Student: What is the target, and where does the binder sit on it?

Tutor: It is a PqqD family peptide chaperone from an HPr-rel-A system in Bacteroidota. The site is a largely hydrophobic surface where beta strands meet helices.

Student: The target sequence is: MKLKPNIATSEAGFVFNPATGDSFAASPLAAEILALLRAGEPAAGIVAQLLARYDVSESQLRRDLDDFLAQLHSFQLLESAA

The starting binder, a nanobody, is: QVQLVESGGGLVQPGGSLRLSCAASGFTVSSYTMAWFRQAPGKEREGVSWLWSRDGSTTYVDSVKDRFTISRHNANNTVYLQMNMLKPEDTAIYYCAADKRKPPIQPVGLFDYWGQGTQVTVSS

Backbone model:
């Protein structure tokens, strides 16, 4: 899963999709995940990095990440993988 | 029935401070993502700050970062916006908004519930 290459993101947690004209506000944690997706980090790597920094169960984190990725897909922010 | 009532607006000199309140009824503020928006005369409504329900974290637009603080007081079911170092550019109607979904990312301006707004005027 990767962000589409033309999605604009900021450290402050803002996202702009120039193809759709949509703007989004993101929580600080969501902004971290967006940065990892832009860097090409696979979902397992994202989970491992977040478990190392946050006091959360792996099962809850995987569920939350799956929900978040589905939201990004529904907002047309994710690139279709081949 | 969900209701949001803003208060605390007024006239203040540049450099001054105001604290806006958003009293909520019909839901618990800690369970919703809460936000403040503002609309200056002749401009589109813009987001100011978000208090995310999932983890209690906050997001601010750059123009208010380090000057404004969003917070909540669960015992009173109220959300606050502390506004310091106010500038004439901060003049606007300020709206409280709430979204019953708990997304970590939110389309700007797409909230379920809105207050009626409170006027903030920053003038010398």
């Amino acid at each position: 899963m990767k962000l589409k290459p033309n999605i604009a993101t900021s450290e402050a947690g803002f996202v702009f999709n120039p193809a759709t004209g949509d703007s989004f506000a993101a929580s600080p944690l969501a902004a971290e995940i967006l940065a990892l997706l832009r860097a090409g980090e696979p979902a397992a790597g994202i989970v491992a990095q977040l478990l190392a920094r946050y006091d959360v169960s792996e099962s809850q984190l995987r569920r939350d990440l799956d929900d978040f990725l589905a939201q990004l897909h529904s907002f047309q922010l994710l690139e279709s993988a081949a | 029935q969900v209701q949001l009532v803003e208060s605390g607006g007024g006239l203040v000199q540049p450099g001054g401070s105001l604290r806006l309140s958003c009293a909520a009824s019909g839901f618990t503020v800690s369970s919703y993502t809460m936000a403040w928006f503002r609309q200056a005369p002749g401009k589109e409504r813009e987001g100011v700050s978000w208090l995310w329900s999932r983890d209690g974290s906050t997001t601010y637009v750059d123009s208010v970062k380090d000057r404004f603080t969003i917070s909540r007081h669960n015992a009173n079911n109220t959300v606050y916006l502390q506004m310091n170092m106010l500038k004439p550019e901060d003049t606007a109607i300020y709206y409280c908004a709430a979204d019953k979904r708990k997304p970590p990312i939110q389309p700007v301006g797409l909230f379920d519930y809105w207050g009626q707004g409170t006027q903030v005027t920053v003038s010398s």

How do they fit together?

Tutor: All structures and outcomes here are computed predictions, unverified by measurement. Numbering runs sequentially along each chain, without an antibody scheme.

The binder's CDR3 loop makes backbone hydrogen bonds with target Ser23, Ala25 and Ser27, and sets its Ile105 among target Phe24, Ala26, Phe68, Leu72 and Phe75. CDR2 covers target Phe14 and Ala25 through Pro28, and framework Val61 also touches that phenylalanine.

Student: Is the binder variant Lys102→Leu/Gln106→Glu worth synthesizing if my goal is tighter binding?

Tutor: No, it is predicted to bind worse than the start, which remains the current lead. Lys102 has no stable contact, while Gln106 pairs with the backbone of target Ala25. The variant cannot be placed reliably, so contacts don't explain the loss.

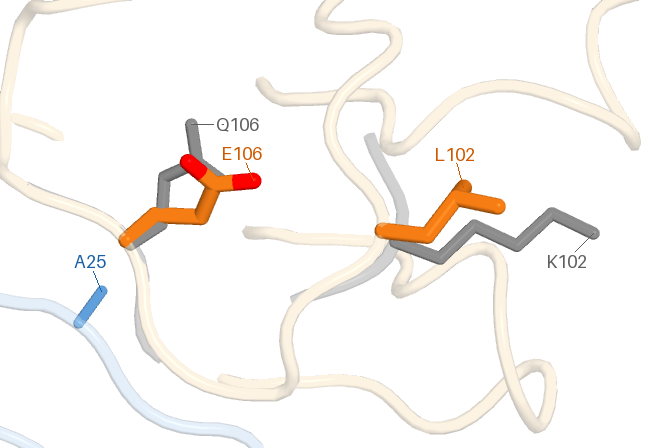
Lys102→Leu/Gln106→Glu near target Ala25, with old side chains gray, new ones orange and target residues blue. Only one of the repeated predictions is pictured each time, with dashes for its possible hydrogen bonds; the discussion ignores those that don't recur across predictions.

Student: Is binding worse or better with Pro104→Leu?

Tutor: Better, by prediction, and this becomes the current lead. Leucine keeps proline's backbone hydrogen bond to target Ser27 and its contact with Phe68, adds further bonding to Ser27, and reaches Leu29. Unlike proline, it has a backbone NH to donate, and its longer side chain plausibly suits these hydrophobic helices.

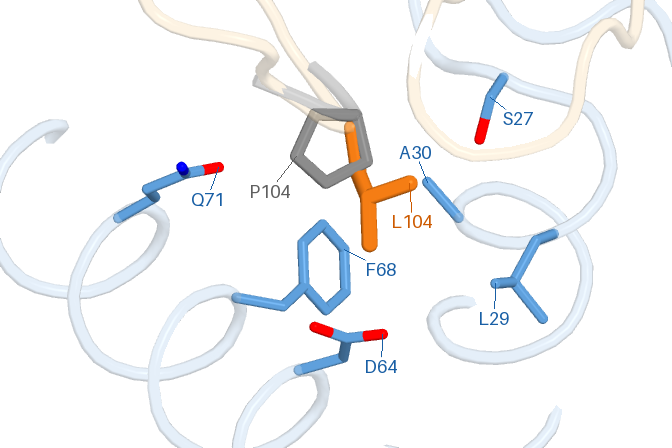
Pro104→Leu beside target Ser27, Leu29 and Phe68.

Student: Suppose Arg54→Ile/Lys102→Leu were present. Would this become a poorer binder?

Tutor: No, it is expected to be about as good, so the lead stays. Position 54 loses salt bridges to target Asp64 and Asp67, while Leu102 gains contact with target Gln71 and Phe75. Leu104 also reaches target Ala30, but Ile105 leaves target Leu72 and Phe75. Gains and losses may cancel.

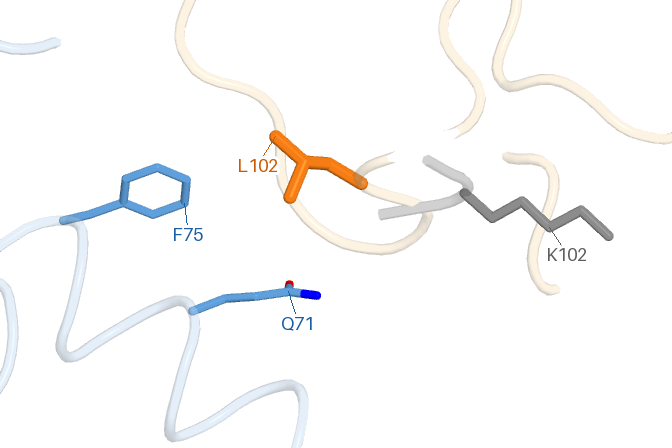
Lys102→Leu near target Gln71 and Phe75, with the old binder overlaid on the new pose.

Student: Is Trp50→Leu worth making for tighter binding?

Tutor: No, predicted binding is far worse. Trp50 lies against target Phe14 and Ala25, and with leucine no dependable complex emerges. Leucine is hydrophobic too, so the size and flat shape of the ring probably matter.

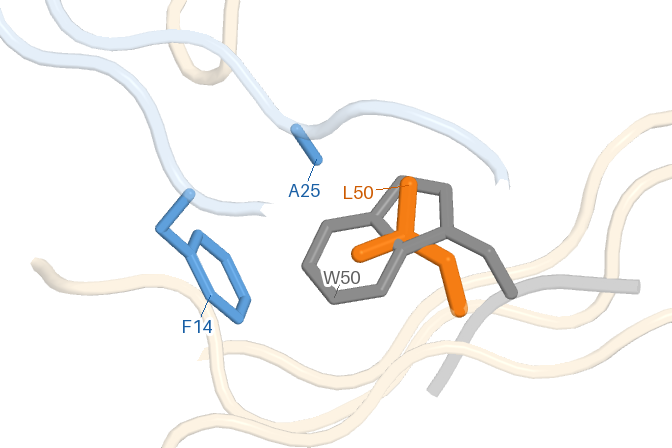
Trp50→Leu beside target Phe14 and Ala25.

Student: Is binding worse or better with Thr59→Asn/Pro103→Phe?

Tutor: Worse, as modelled. Asn59 retains the hydrogen bond to the target's Ala26 backbone, adds one to Ala12 and touches Pro28, but gives up threonine's contact with Phe14. Phe103 rests on target Gln71, which proline only grazes. Losing Phe14 may outweigh the additions, though neither substitution is tested alone.

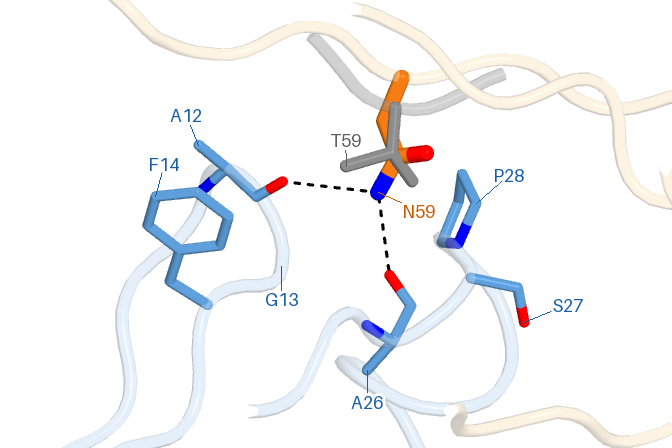
Thr59→Asn among target Ala12, Phe14, Ala26 and Pro28.

Student: Suppose the lead carried Arg54→Glu/Gln106→Arg. Would it bind more poorly?

Tutor: Yes, it is predicted to bind far more poorly. Arg106 preserves the backbone bond to target Ala25, but Glu54 loses the salt bridges to target Asp64 and Asp67. The earlier Ile54 variant loses them without net harm, so the cause may be repulsion between acids, a poorly suited Arg106, or both.

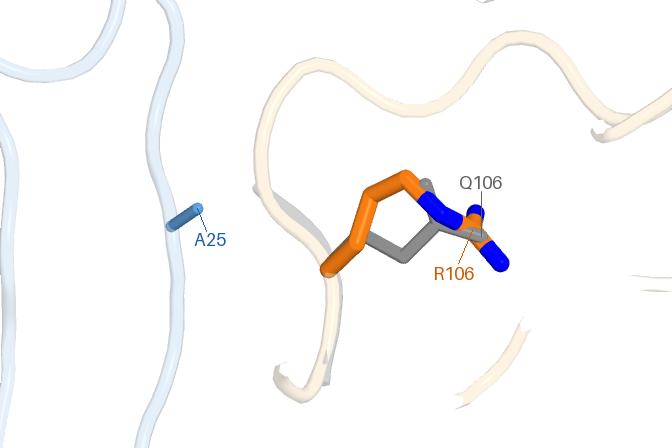
Gln106→Arg beside target Ala25.

Student: Is Leu104→Gln/Pro107→Trp worth synthesizing?

Tutor: No, it is expected to bind far worse, and its placement is uncertain. In the lead, Leu104 touches target Leu29 and Phe68, and Pro107 sits against target Phe24 and Phe75. Glutamine brings polarity to a greasy surface, and tryptophan replaces a compact, rigid residue with a bulky one. Either could be responsible.

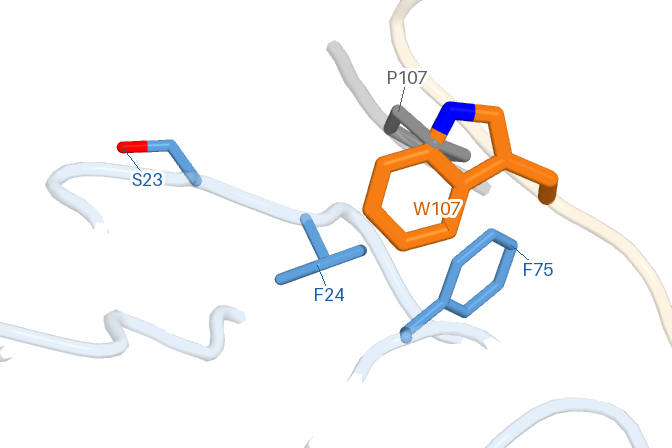
Pro107→Trp overlaid on the earlier pose, near target Ser23, Phe24 and Phe75.

Student: Does Thr59→Phe/Ile105→Met make binding worse or better?

Tutor: Far worse in the prediction, with no trustworthy bound arrangement. Phenylalanine lacks a hydroxyl to bond with target Ala26 and may crowd Phe14. Flexible methionine might also fit the target's aromatic cluster less well than branched isoleucine.

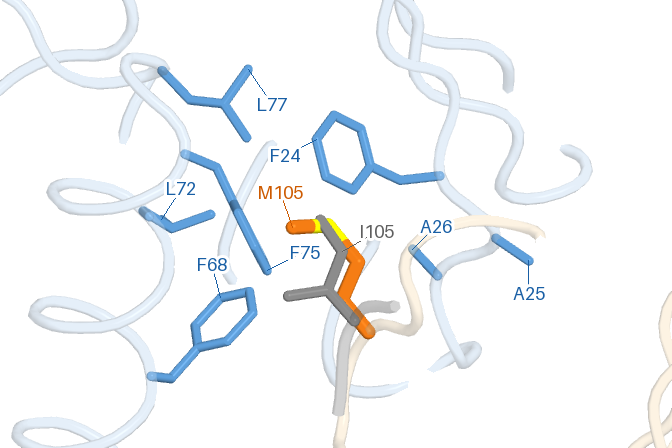
Ile105→Met among target Phe24, Phe68, Leu72 and Phe75.

Student: Suppose Trp52→Asp/Ile105→Thr were present. Would binding suffer?

Tutor: Yes, computed binding is far poorer, and no clear complex forms. Trp52 normally covers target Ala25 through Ser27, while Ile105 occupies the aromatic cluster. Both replacements are smaller and more polar, so they probably sacrifice hydrophobic packing.

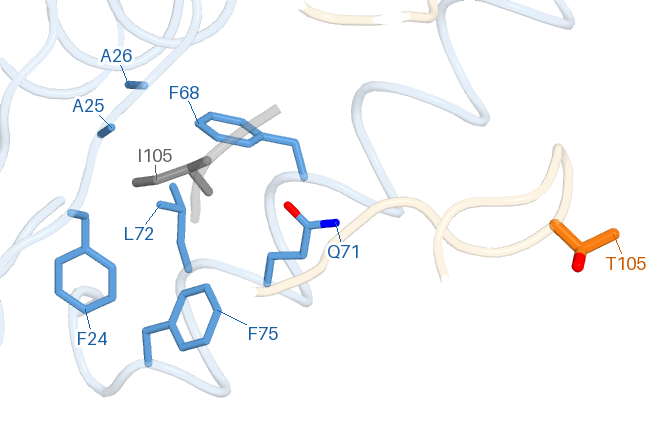
Ile105→Thr overlaid on the earlier pose, among target Phe24, Phe68 and Phe75.

Student: Would Ser57→His/Thr59→Ser be worth making?

Tutor: No, it is predicted to bind worse. His57 keeps contact with target Pro28 and adds target Tyr54, and binder Asp55 gains hydrogen bonds to target Ser27 and Leu29. But Ser59 touches only Pro28, losing target Phe14 and Ala26. This again suggests that threonine's combination of methyl and hydroxyl is valuable, although His57 could share the blame.

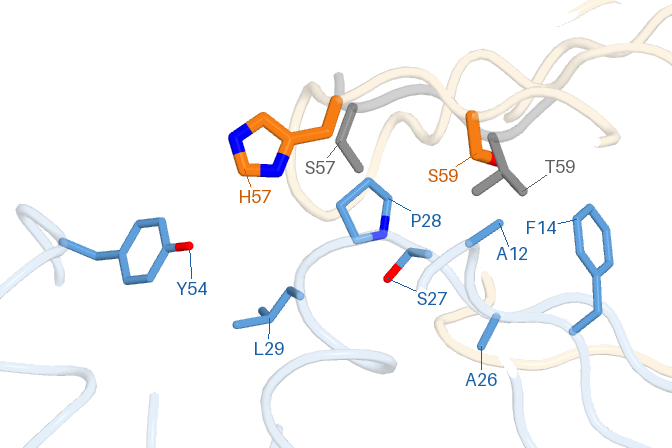
Ser57→His/Thr59→Ser near target Phe14, Ala26, Pro28 and Tyr54.

Student: Is binding worse or better with Ser57→Phe/Leu104→Glu?

Tutor: Far worse, as computed, leaving no reliable structure to inspect. Glutamate would put a charge by target Leu29 and Phe68, close to acidic Asp64, which seems unfavorable. Phenylalanine may also be too large for serine's place against target Pro28.

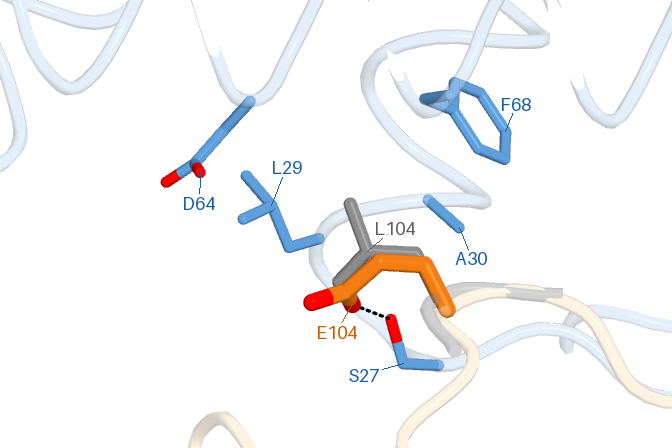
Leu104→Glu near target Leu29, Asp64 and Phe68.

Student: With Trp50→Val/Leu104→Phe, would the nanobody be a poorer binder?

Tutor: Yes, a far poorer one by prediction, with its position unresolved. Shrinking Trp50 probably sacrifices packing against target Phe14 and Ala25, as suspected with leucine. That could explain the whole drop, so we learn little about whether Phe104 fits against target Leu29 and Phe68.

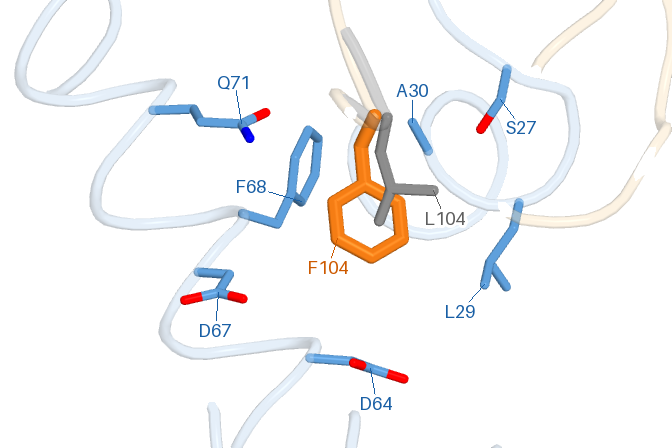
Leu104→Phe beside target Ser27, Leu29 and Phe68.

Student: Is Leu104→Gln/Ile105→Thr worth synthesizing for tighter binding?

Tutor: No, expected binding is far worse, and the variant finds no convincing fit. The lead's neighboring nonpolar side chains cover target Leu29 and the aromatic cluster. Making both polar likely weakens that patch, though their separate costs are unknown.

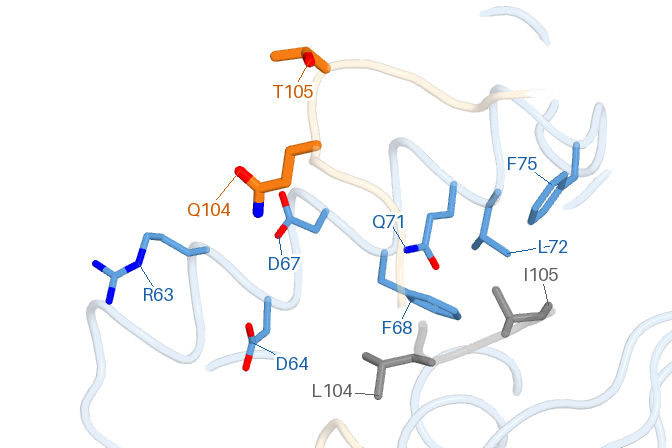
Leu104→Gln/Ile105→Thr overlaid on the earlier pose, near target Asp64, Phe68 and Phe75.

Student: Is binding worse or better with Thr59→Trp alone?

Tutor: Far worse, as modelled, with no well-defined complex. Threonine fits against target Phe14 while bonding to the Ala26 backbone. Tryptophan probably cannot fit that space or reproduce that bond. Since the serine and asparagine variants also fall behind, avoiding bulk seems insufficient here.

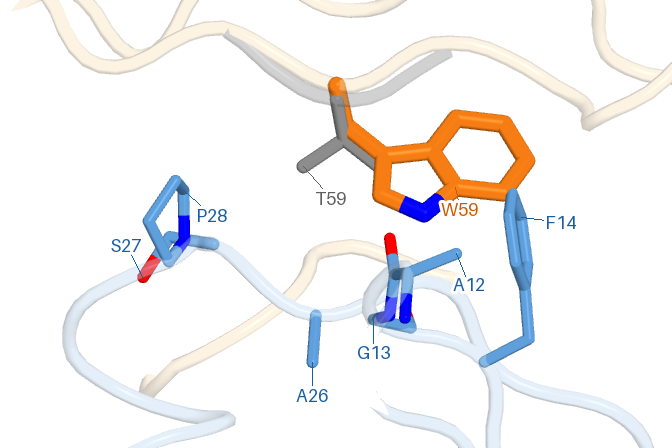
Thr59→Trp overlaid on the earlier pose, near target Phe14, Ala26 and Pro28.

Student: Suppose Lys102→Leu/Gln106→Glu were added now, with Leu104 present. Would binding be poorer?

Tutor: No, it is predicted to be better, and this becomes the current lead. Leu102 brushes target Gln71 and Phe75, where lysine has no lasting contact, and Glu106 keeps the backbone bond to target Ala25. Binder Arg101 gains a hydrogen bond from its backbone to Gln71, while Ile105 loses target Leu72.

The same pair hurts the starting design, so its effect depends on position 104. Perhaps replacing that proline lets the loop settle differently.

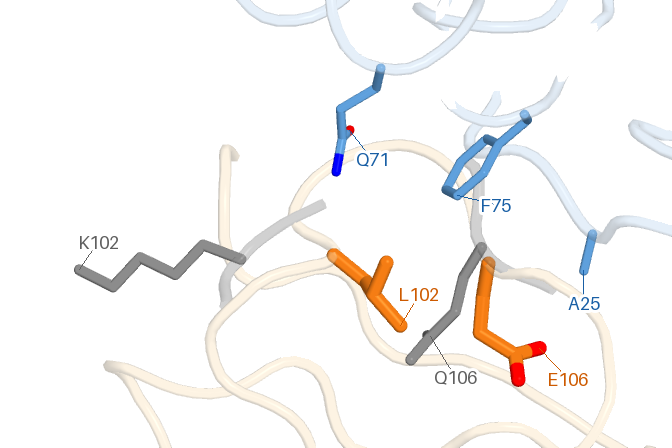
Lys102→Leu/Gln106→Glu near target Ala25, Gln71 and Phe75.

Student: Is Leu102→Tyr/Ile105→Leu worth making?

Tutor: Yes, likely so: predicted binding improves, and it becomes the current lead. Tyr102 turns a glancing contact with target Phe75 into packing. Leu105 holds target Phe24, Ala26 and Phe68 and also reaches Phe75, while binder Val108 gains target Ala25. Fuller coverage of Phe75 may explain the gain, but neither substitution can claim it alone.

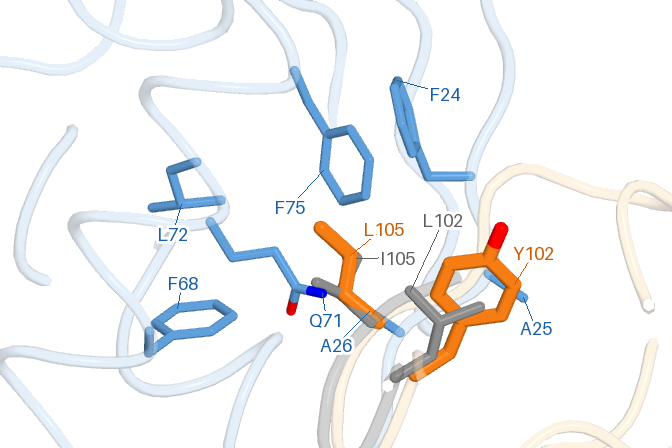
Leu102→Tyr/Ile105→Leu among target Phe24, Phe68 and Phe75.

Student: Is binding worse or better with Arg54→Ile/Val108→Ile?

Tutor: Better, as computed, so both pass into the current lead. Ile108 keeps valine's backbone bond to target Ser23 and its packing along Ser23 through Ala25, and its extra carbon brings Phe14 within reach. Binder Leu104 adds target Ala30. Arg54 by now only rests against target Asp64, without a salt bridge, so there may be little to lose with Ile54, which skims target Leu29 and Asp64. The contacts point toward Ile108, though it is not tested alone.

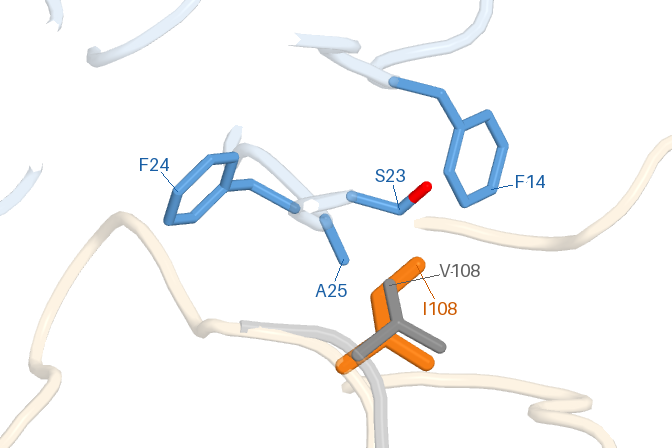
Val108→Ile beside target Phe14, Ser23, Phe24 and Ala25.

Student: Suppose Leu105→Ile restored the original residue. Would this be a poorer binder?

Tutor: No, it is expected to be about as good, and the lead keeps Leu105. Isoleucine retains target Phe24, Ala26 and Phe68 but misses Phe75, and binder Leu104 loses target Leu29. Either isomer seems adequate, which hints that Tyr102 matters more in the earlier gain.

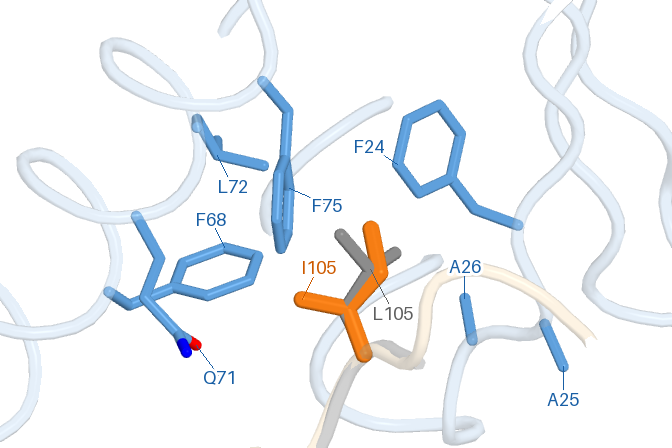
Leu105→Ile among target Phe24, Ala26, Phe68 and Phe75.

Student: Which design is best overall?

Tutor: The one carrying Arg54→Ile/Lys102→Tyr/Pro104→Leu/Ile105→Leu/Gln106→Glu/Val108→Ile. It is predicted to bind far better than the start, with a confidently modelled interface.

Its sequence is: QVQLVESGGGLVQPGGSLRLSCAASGFTVSSYTMAWFRQAPGKEREGVSWLWSIDGSTTYVDSVKDRFTISRHNANNTVYLQMNMLKPEDTAIYYCAADKRYPLLEPIGLFDYWGQGTQVTVSS

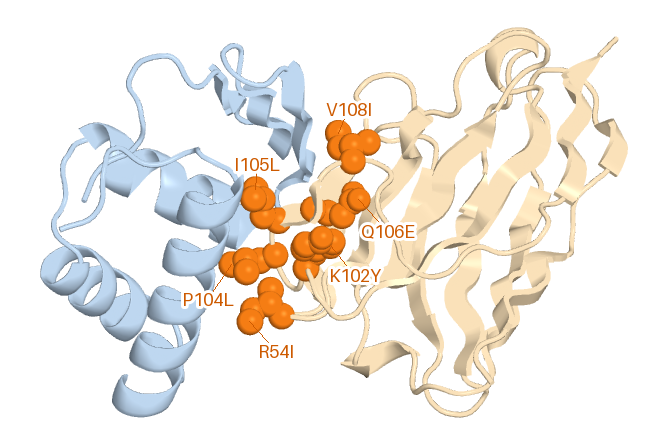
The final complex, with the target pale blue, the binder pale orange and side chains that differ from the start as orange spheres.

Student: What does this target want from a binder?

Tutor: The predictions favor a CDR3 whose backbone pairs with target Ser23, Ala25 and Ser27 while its side chains cover the nearby hydrophobic surface. That means leucine at binder position 104, leucine or isoleucine at 105 and, on evidence from paired substitutions, tyrosine at 102, proline at 107 and isoleucine at 108. Glu106 contacts the target through its backbone, and its pairing with Leu102 helps only once Leu104 is present.

In CDR2, they favor keeping the large Trp50 and the small, hydrogen-bonding Thr59 against target Phe14, and probably Trp52 too. Salt bridges from binder position 54 appear dispensable.

They argue most directly against shrinking Trp50 or putting bulk at 59. Variants with polar or charged residues at 52, 104 or 105 also fare badly, as does Glu54 with Arg106, although each of those results involves paired changes.